The binder covers a patch of the target made of one helix face, a loop rich in arginine, and a neighboring strand and loop that each expose a phenylalanine. The target is a dephospho-CoA kinase/protein folding accessory domain-containing protein, or possibly one domain of it, and the binder is a nanobody.

Target sequence: MDLGVTRGEVVLSEYQESWVKEFDKVKEEILSVTSLSPDNIQHIGSTSIQGLMAKPVIDIAIGVDDYEDMDENFYKSLSGIGIYRLRVERDDEIVLAKFKDNQFQVHTHFIHLVDKNGAKWNELIKFRDYLRKNEDAKLEYMTLKKSLSSLYAEDRAKYTDSKEAFVKSIINKR

Starting nanobody: QVQLVETGGGLVQPGGSLRLSCTASGFTISYYPATWYRQAPGKQRELVAVIIIVDGRINYTDSVRGRFTISRDNTKNMVYLQMNSLKPEDTAVYYCNVLSDDSWGQGTQVTVSS

Co-folded model of the target and the binder:
């Protein structure tokens, strides 16, 4: 399994069926060490969309009642299965990650801790569900990502920012 | 303003000791894994030690095991690297990093020379 992207790099992979299996595995691990229910944990992002080329990094949403009010034991439980809180400033989410190994240079999963049914949760789910059902939008996104990955191969931040208009256009559809 | 600042480097003879400090400001270090990396001239940056502050687990690269000790003081928002039995191959710029941060500070130079 060729999962993971070096910190700060952009690499695209053809869609792999094993990405869903990897999500399922990590979902079961999270359920085994927390009091969350299956409904709290969603596969999101490009790896959740059949046939879509993506960075080989699994994005996972965890929806809770108040994402800022999780206690230290919650984070300790996640660290026990290799999920570590990241120091990044984000509106409406806390970001955690898994790494390929104990060198911490290669992200394999990102976990987005958000308010369930809040704005960020709804945006993440809507983006996924729309692209799952709309082949023209999926192709447009794939073409955009290929172009941007060539342009910003070693600048993940610029790659991500440059996709923002497309992402917002999907989120704002009825 | 979010910062990690490394101090405590210097020139030391083989067999000597140094204690490096990493001071965090603008965030609480105890939620994040803390790491020491080093980069010698002409080499890639390598992990030296990590502490998973939330649960206390510690790992070292093989070349420093038994000689270096990572530790923390959550009340001072600091992480330390105690380096004993220093060797010339430990000569490098040492960097403190919170695991998620892609940016690197100035680091602190450690030079082991007779």
């Amino acid at each position: 399994m060729d999962l993971g992207v070096t910190r700060g790099e952009v690499v695209l992979s053809e869609y792999q069926e094993s990405w869903v299996k990897e999500f399922d595995k990590v979902k079961e691990e999270i359920l085994s060490v927390t009091s969350l229910s299956p409904d709290n944990i969603q596969h999101i992002g490009s790896t959740s969309i059949q046939g879509l080329m993506a960075k080989p990094v699994i994005d996972i949403a965890i929806g809770v009642d108040d994402y800022e009010d999780m206690d230290e034991n919650f984070y300790k439980s996640l660290s026990g299965i290799g999920i570590y809180r990241l120091r990044v400033e984000r509106d409406d989410e806390i970001v955690l990650a898994k790494f390929k190994d104990n060198q911490f240079q290669v992200h394999t999963h990102f976990i987005h801790l958000v308010d369930k049914n809040g704005a960020k949760w709804n945006e993440l789910i809507k983006f996924r569900d729309y692209l799952r059902k709309n082949e023209d939008a999926k192709l447009e996104y794939m073409t955009l990502k290929k172009s941007l990955s060539s342009l910003y191969a070693e600048d993940r931040a610029k790659y991500t920012d440059s996709k923002e208009a497309f992402v917002k256009s999907i989120i704002n559809k009825r | 303003q979010v910062q990690l600042v490394e101090t405590g480097g210097g020139l030391v003879q083989p067999g000597g000791s140094l204690r490096l400090s990493c001071t965090a400001s603008g965030f609480t270090i105890s939620y994040y894994p803390a790491t020491w990396y080093r980069q010698a001239p002409g080499k890639q940056r390598e992990l030296v030690a990590v502490i998973i502050i939330v649960d206390g687990r510690i790992n070292y690269t093989d070349s420093v095991r038994g000689r270096f000790t990572i530790s923390r003081d959550n009340t001072k928002n600091m992480v330390y690297l105690q380096m004993n039995s220093l060797k010339p191959e430990d000569t490098a710029v040492y960097y403190c990093n919170v695991l998620s941060d892609d940016s690197w500070g100035q680091g602190t130079q450690v030079t082991v020379s007779s």

All structures, and each mutation's effect on binding, are computed rather than measured. Numbering is sequential along each chain, not by an antibody scheme. Each design is compared with the parent sequence, the best one so far.

At the start, CDR1 lies against the target's Tyr84 to Arg87 loop, CDR2 reaches its helix at Tyr75, Lys76 and Ser79, and CDR3 meets its Phe99, Phe104 and several arginines.

## Tyr31Arg

Tyr31Arg in CDR1 is expected to help. The tyrosine only grazes target Arg85, and the arginine puts a like charge beside it, so local contacts do not explain the gain. In CDR3, Asp101 switches its salt bridge from target Arg87 to Arg7, while Asp102 loses its own with Arg7. Arg31 is carried forward.

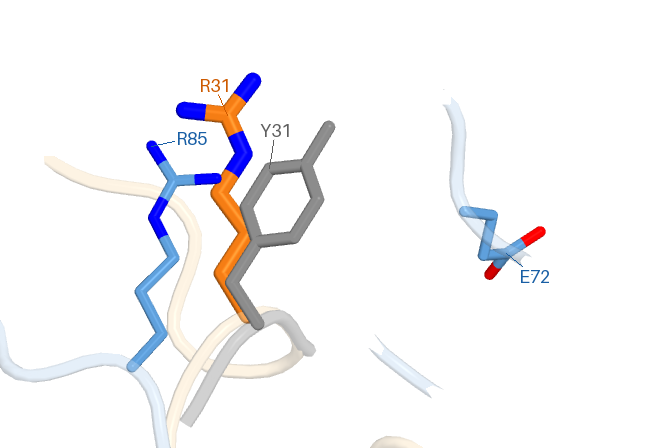
Tyr31Arg near target Glu72 and Arg85, with the old side chain gray, the new one orange and target residues blue. Here and below, any dashes link polar atoms that lie close in one sampled model; only those that persist from model to model count as bonds in the text.

## Ile52Val and Ser100Ile

With Ile52Val in CDR2 and Ser100Ile in CDR3, predicted affinity falls sharply. In the parent sequence, Ile52 rests on target Tyr84 and the Ser100 backbone hydrogen-bonds to target Arg7. The mutant cannot be placed reliably on the target. Lost packing at 52 or crowding at 100 could be responsible, and both mutations are dropped.

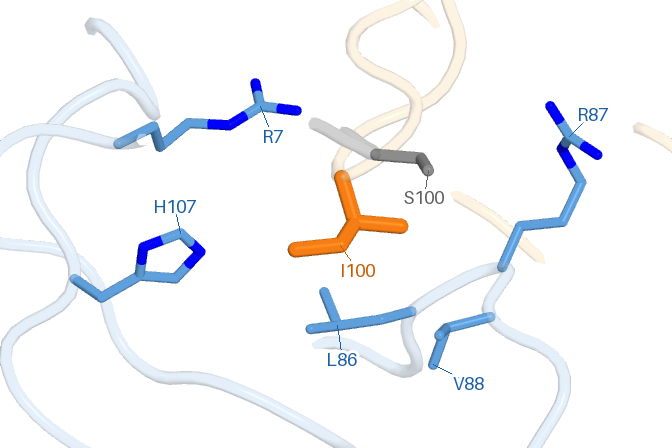
Ser100Ile with target Arg7, Leu86, Arg87, Val88 and His107.

## Asp101Asn and Asp102Phe

Together, Asp101Asn and Asp102Phe in CDR3 are expected to hurt greatly. Asp101 forms salt bridges with target Arg7 and Arg156, and Asp102 with target Arg87, whereas their neutral replacements hardly reach the surface. This basic patch probably needs some opposing charge, and both aspartates stay.

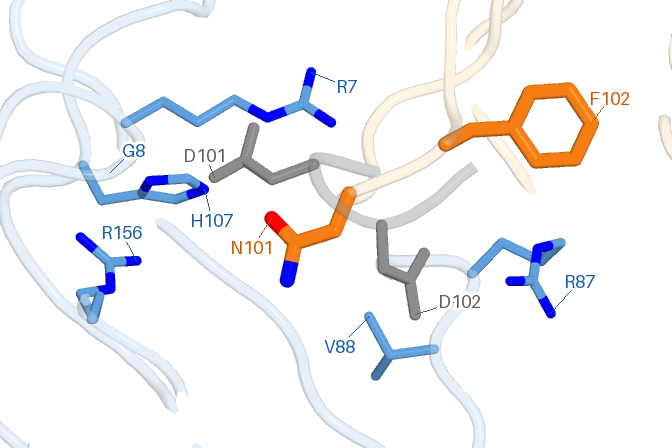
Asp101Asn and Asp102Phe among target Arg7, Arg87 and Arg156.

## Asn59His

Asn59His in CDR2 leaves predicted affinity about level. Asparagine brushes target Asn102, and histidine brushes both Asn102 and Gln103. Neither makes a substantial contact at this edge of the site, and Asn59 is retained.

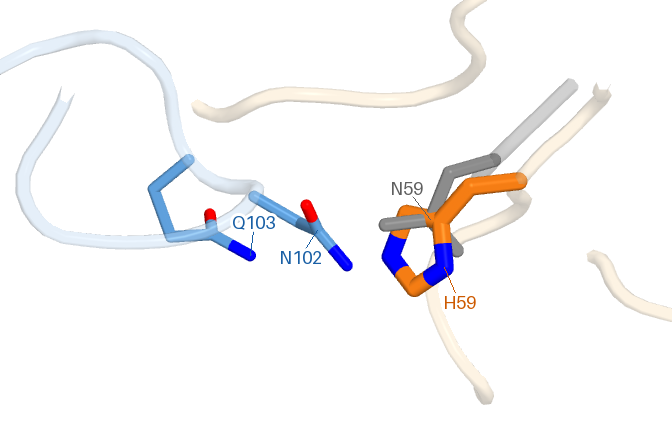
Asn59His beside target Asn102 and Gln103.

## Arg31Leu

Arg31Leu is expected to make little difference. Leucine removes the like charge next to target Arg85 but scarcely touches that residue, which suggests that the repulsion costs little. The parent sequence keeps Arg31.

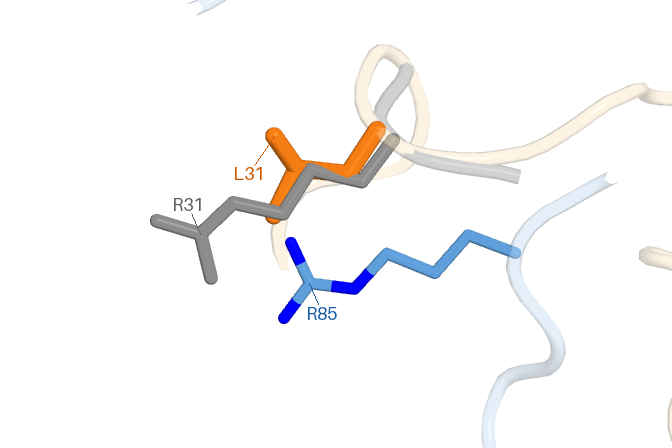
Arg31Leu beside target Arg85.

## Phe27Trp

With Phe27Trp in CDR1, predicted affinity falls. Either ring lies against target Arg87, but with tryptophan that arginine loses its contact with binder Val2 and its salt bridge with binder Asp102. The larger indole may disturb the residues gathered around Arg87, and Phe27 stays.

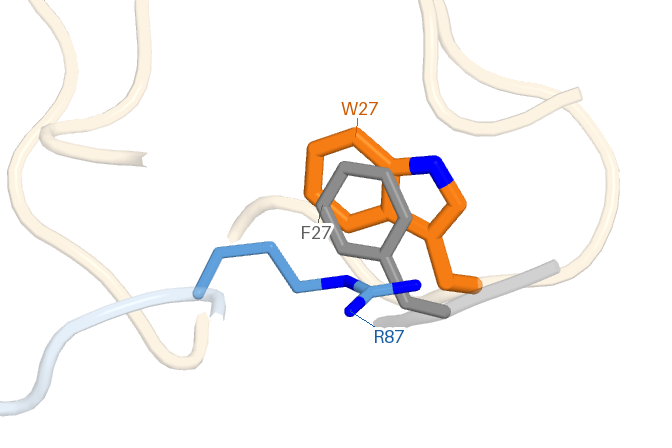
Phe27Trp against target Arg87.

## Pro33Val

Pro33Val in CDR1 makes predicted affinity rise. Both residues pack against target Tyr84, but the backbone of binder Leu99 now hydrogen-bonds to that of target Arg87, while binder Asn97 and Asp101 give up contacts with target Arg7. Replacing the rigid proline may let the loops settle differently. Val33 joins the parent sequence.

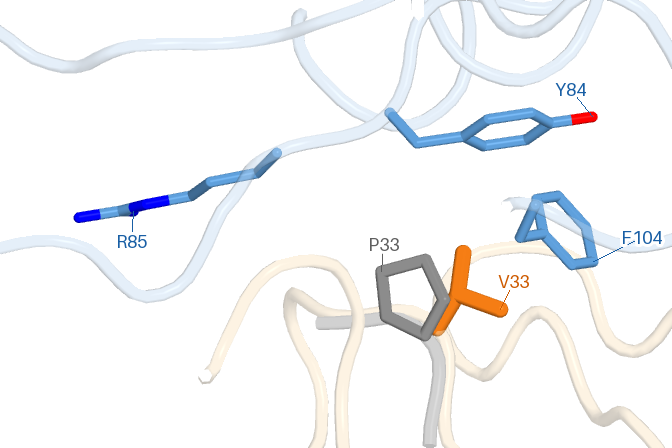
Pro33Val with target Tyr84, Arg85 and Phe104.

## Arg31Asp and Tyr32Asp

The CDR1 pair Arg31Asp and Tyr32Asp is expected to be roughly neutral. Asp31 forms salt bridges with target Arg85 and Arg87, and Asp32 adds another with Arg87. However, the packing of the Tyr32 ring across target Arg85, Leu86 and Arg87 is gone. The gains and losses may cancel, and neither mutation is kept.

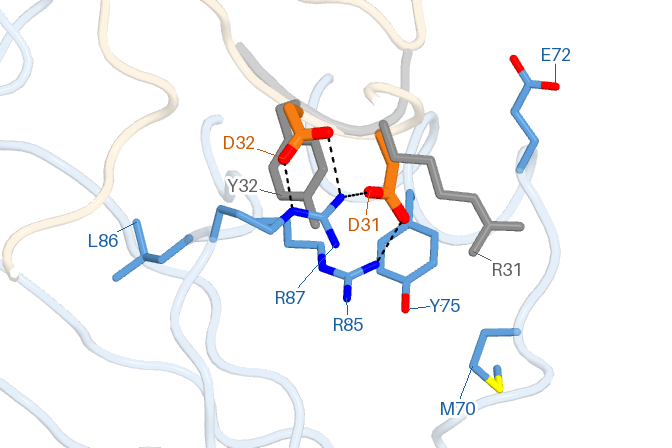
Arg31Asp and Tyr32Asp with target Tyr75, Arg85, Leu86 and Arg87.

## Arg31Asp

With Arg31Asp alone, predicted affinity is essentially unchanged. A salt bridge with target Arg85 replaces the like-charge pairing, but the cost of stripping water from the charges may offset the attraction. Arg31 remains.

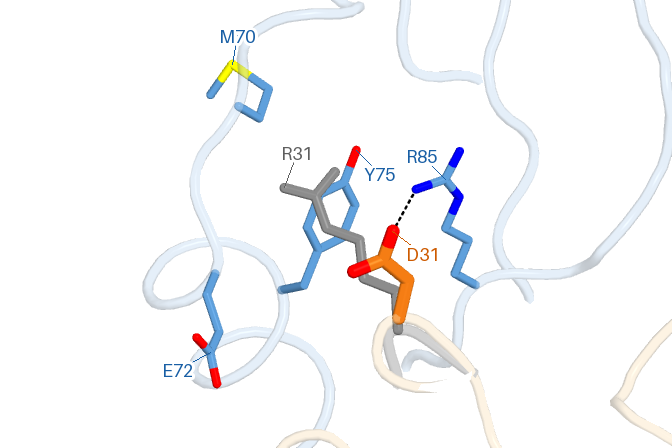
Arg31Asp with target Met70, Glu72, Tyr75 and Arg85.

## Ser100Ala

Ser100Ala is expected neither to help nor to hurt. Alanine preserves the contact with target Leu86 and loses serine's hydrogen bond to target His107, so that bond appears dispensable. The parent sequence is unchanged.

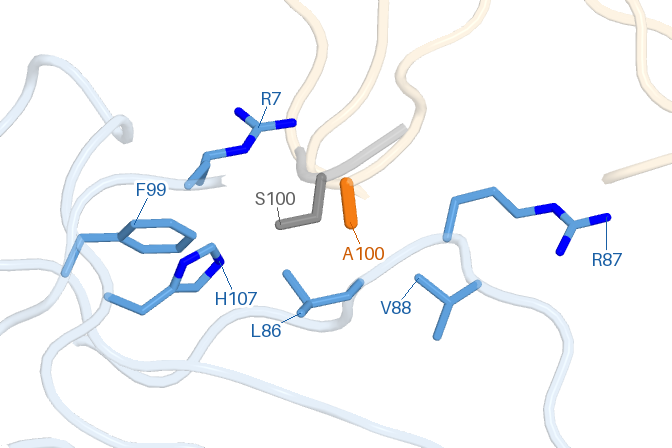
Ser100Ala with target Leu86, Arg87, Val88 and His107.

## Phe27Tyr and Asn59Tyr

Combining Phe27Tyr with Asn59Tyr makes predicted affinity fall steeply. One mutation adds a hydroxyl to the ring on target Arg87, and the other adds bulk near target Asn102. No trustworthy model of the complex emerges, so the cause is unresolved. Both are discarded.

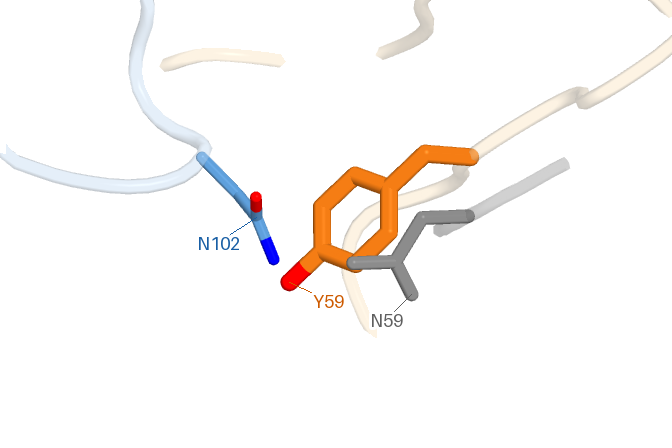
Asn59Tyr beside target Asn102.

## Ser100Gly

Ser100Gly is expected to help. Serine contacts target Leu86 and hydrogen-bonds to His107, while glycine only skims Leu86, Arg87 and Val88, so contacts do not account for the gain. Since alanine is neutral here, glycine's backbone freedom or lack of a side chain may ease the fit of CDR3. Gly100 is carried forward.

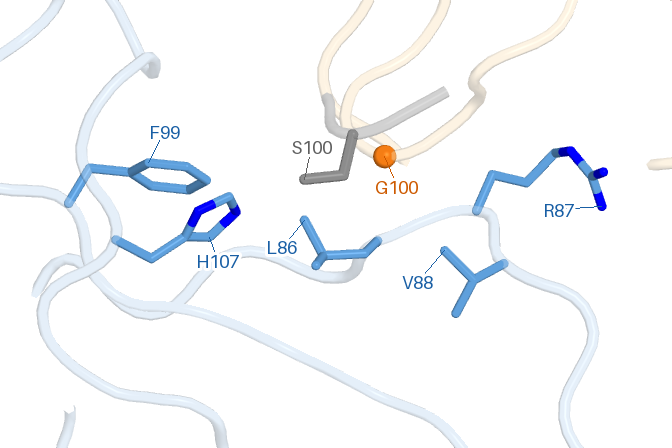
Ser100Gly with target Leu86, Arg87, Val88, Phe99 and His107.

## Asp102Gln

With Asp102Gln, predicted affinity holds steady. The salt bridge to target Arg7 disappears, and glutamine makes only a glancing contact with target Arg156. This charge seems expendable while binder Asp101 is present, though the parent sequence keeps Asp102.

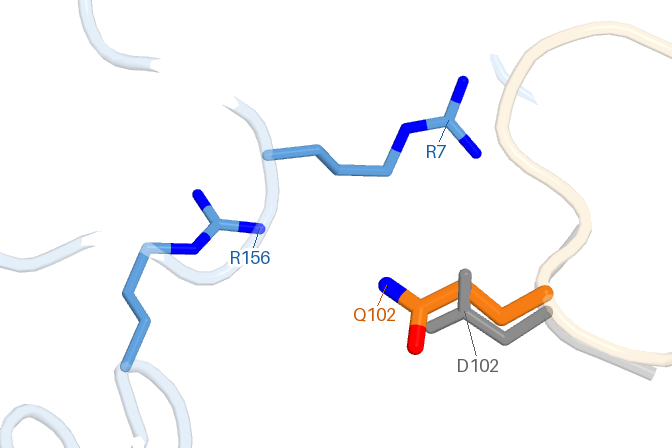
Asp102Gln with target Arg7 and Arg156.

## Leu99Ile

Leu99Ile in CDR3 is expected to have little effect. Both isomers pack against target Leu86, Phe99 and Phe104 and make the backbone hydrogen bond to Arg87. Isoleucine also reaches target Tyr84, but either shape apparently serves this hydrophobic patch. Leu99 stays.

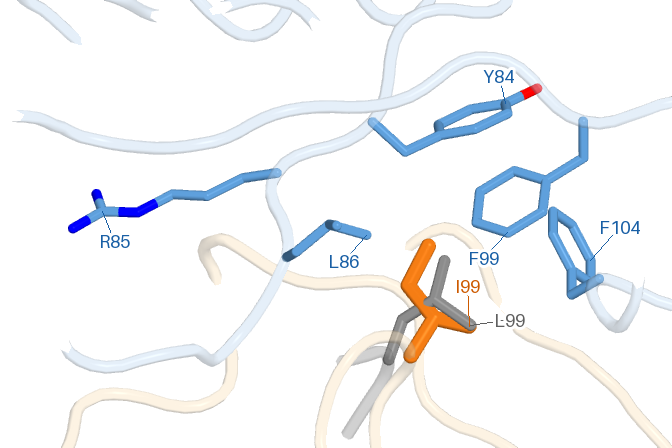
Leu99Ile with target Tyr84, Leu86, Phe99 and Phe104.

## Arg31Tyr and Leu99Val

With Arg31Tyr and Leu99Val together, predicted affinity rises. The restored tyrosine removes the like charge and now lies against target Glu72, Tyr75 and Arg85. Val99 loses target Leu86 but keeps both phenylalanines and the backbone bond to Arg87.

Binder Tyr32 gains a hydrogen bond to target Arg85, and binder Val33 reaches target Phe104, although both contacts also appear in the neutral Leu99Ile design. Fuller packing at 31 may contribute, but neither mutation is tested alone in this background. Both are kept.

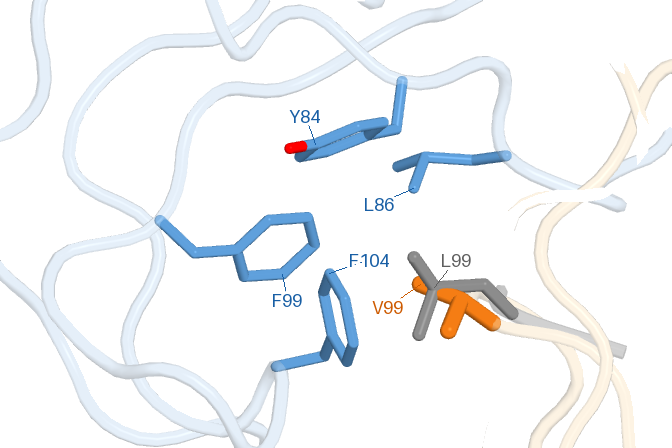
Leu99Val with target Tyr84, Leu86, Phe99 and Phe104.

## Val54Ile

Val54Ile in CDR2 leaves predicted affinity much the same. On the target helix, isoleucine keeps the contact with Lys76 and exchanges Tyr75 for Glu72, seemingly an even trade. Val54 is retained.

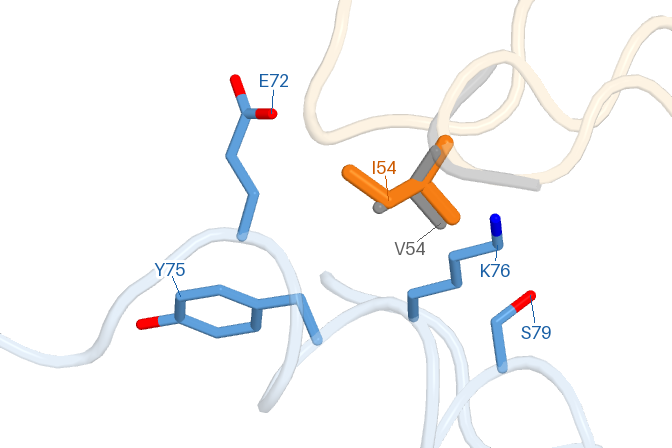
Val54Ile with target Glu72, Tyr75, Lys76 and Ser79.

## The resulting nanobody

The best design carries Pro33Val, Leu99Val and Ser100Gly, with position 31 back at tyrosine. Its predicted affinity is far above that of the start, and its interface is modelled with confidence.

Final nanobody: QVQLVETGGGLVQPGGSLRLSCTASGFTISYYVATWYRQAPGKQRELVAVIIIVDGRINYTDSVRGRFTISRDNTKNMVYLQMNSLKPEDTAVYYCNVVGDDSWGQGTQVTVSS

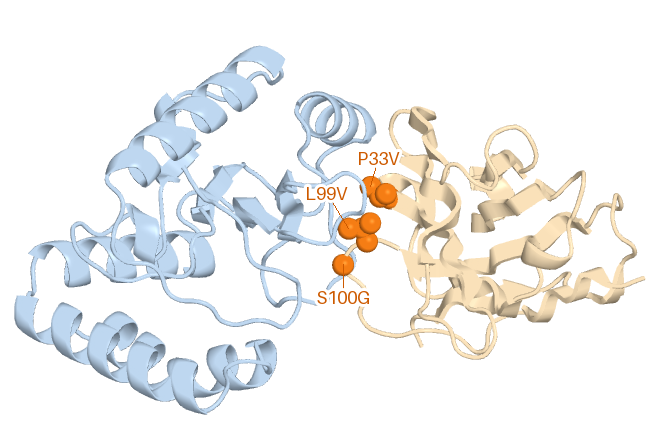
The final complex, with the target pale blue, the binder pale orange and side chains that differ from the start as orange spheres.

## What the target wants from a binder

The predictions favor a binder that surrounds target Arg87. Binder Val2, Phe27, Tyr32 and Val98 pack against it, Asp101 pairs with its charge, and residue 99 bonds to its backbone. Next to that bond, glycine is preferred at 100 over serine or alanine.

The target's aromatic patch of Tyr84, Phe99 and Phe104 suits aliphatic side chains at binder positions 33, 50, 52 and 99, with valine favored over proline at 33. Binder Val54, Asp55 and Arg57 cover the helix through packing and hydrogen bonds. Position 31 accepts varied chemistry, and extra salt bridges from CDR1 bring no predicted gain.

The predictions argue against tryptophan at 27 and against replacing both CDR3 aspartates with neutral residues. They also disfavor Ile52Val with Ser100Ile, and Phe27Tyr with Asn59Tyr, although these are assessed only as pairs.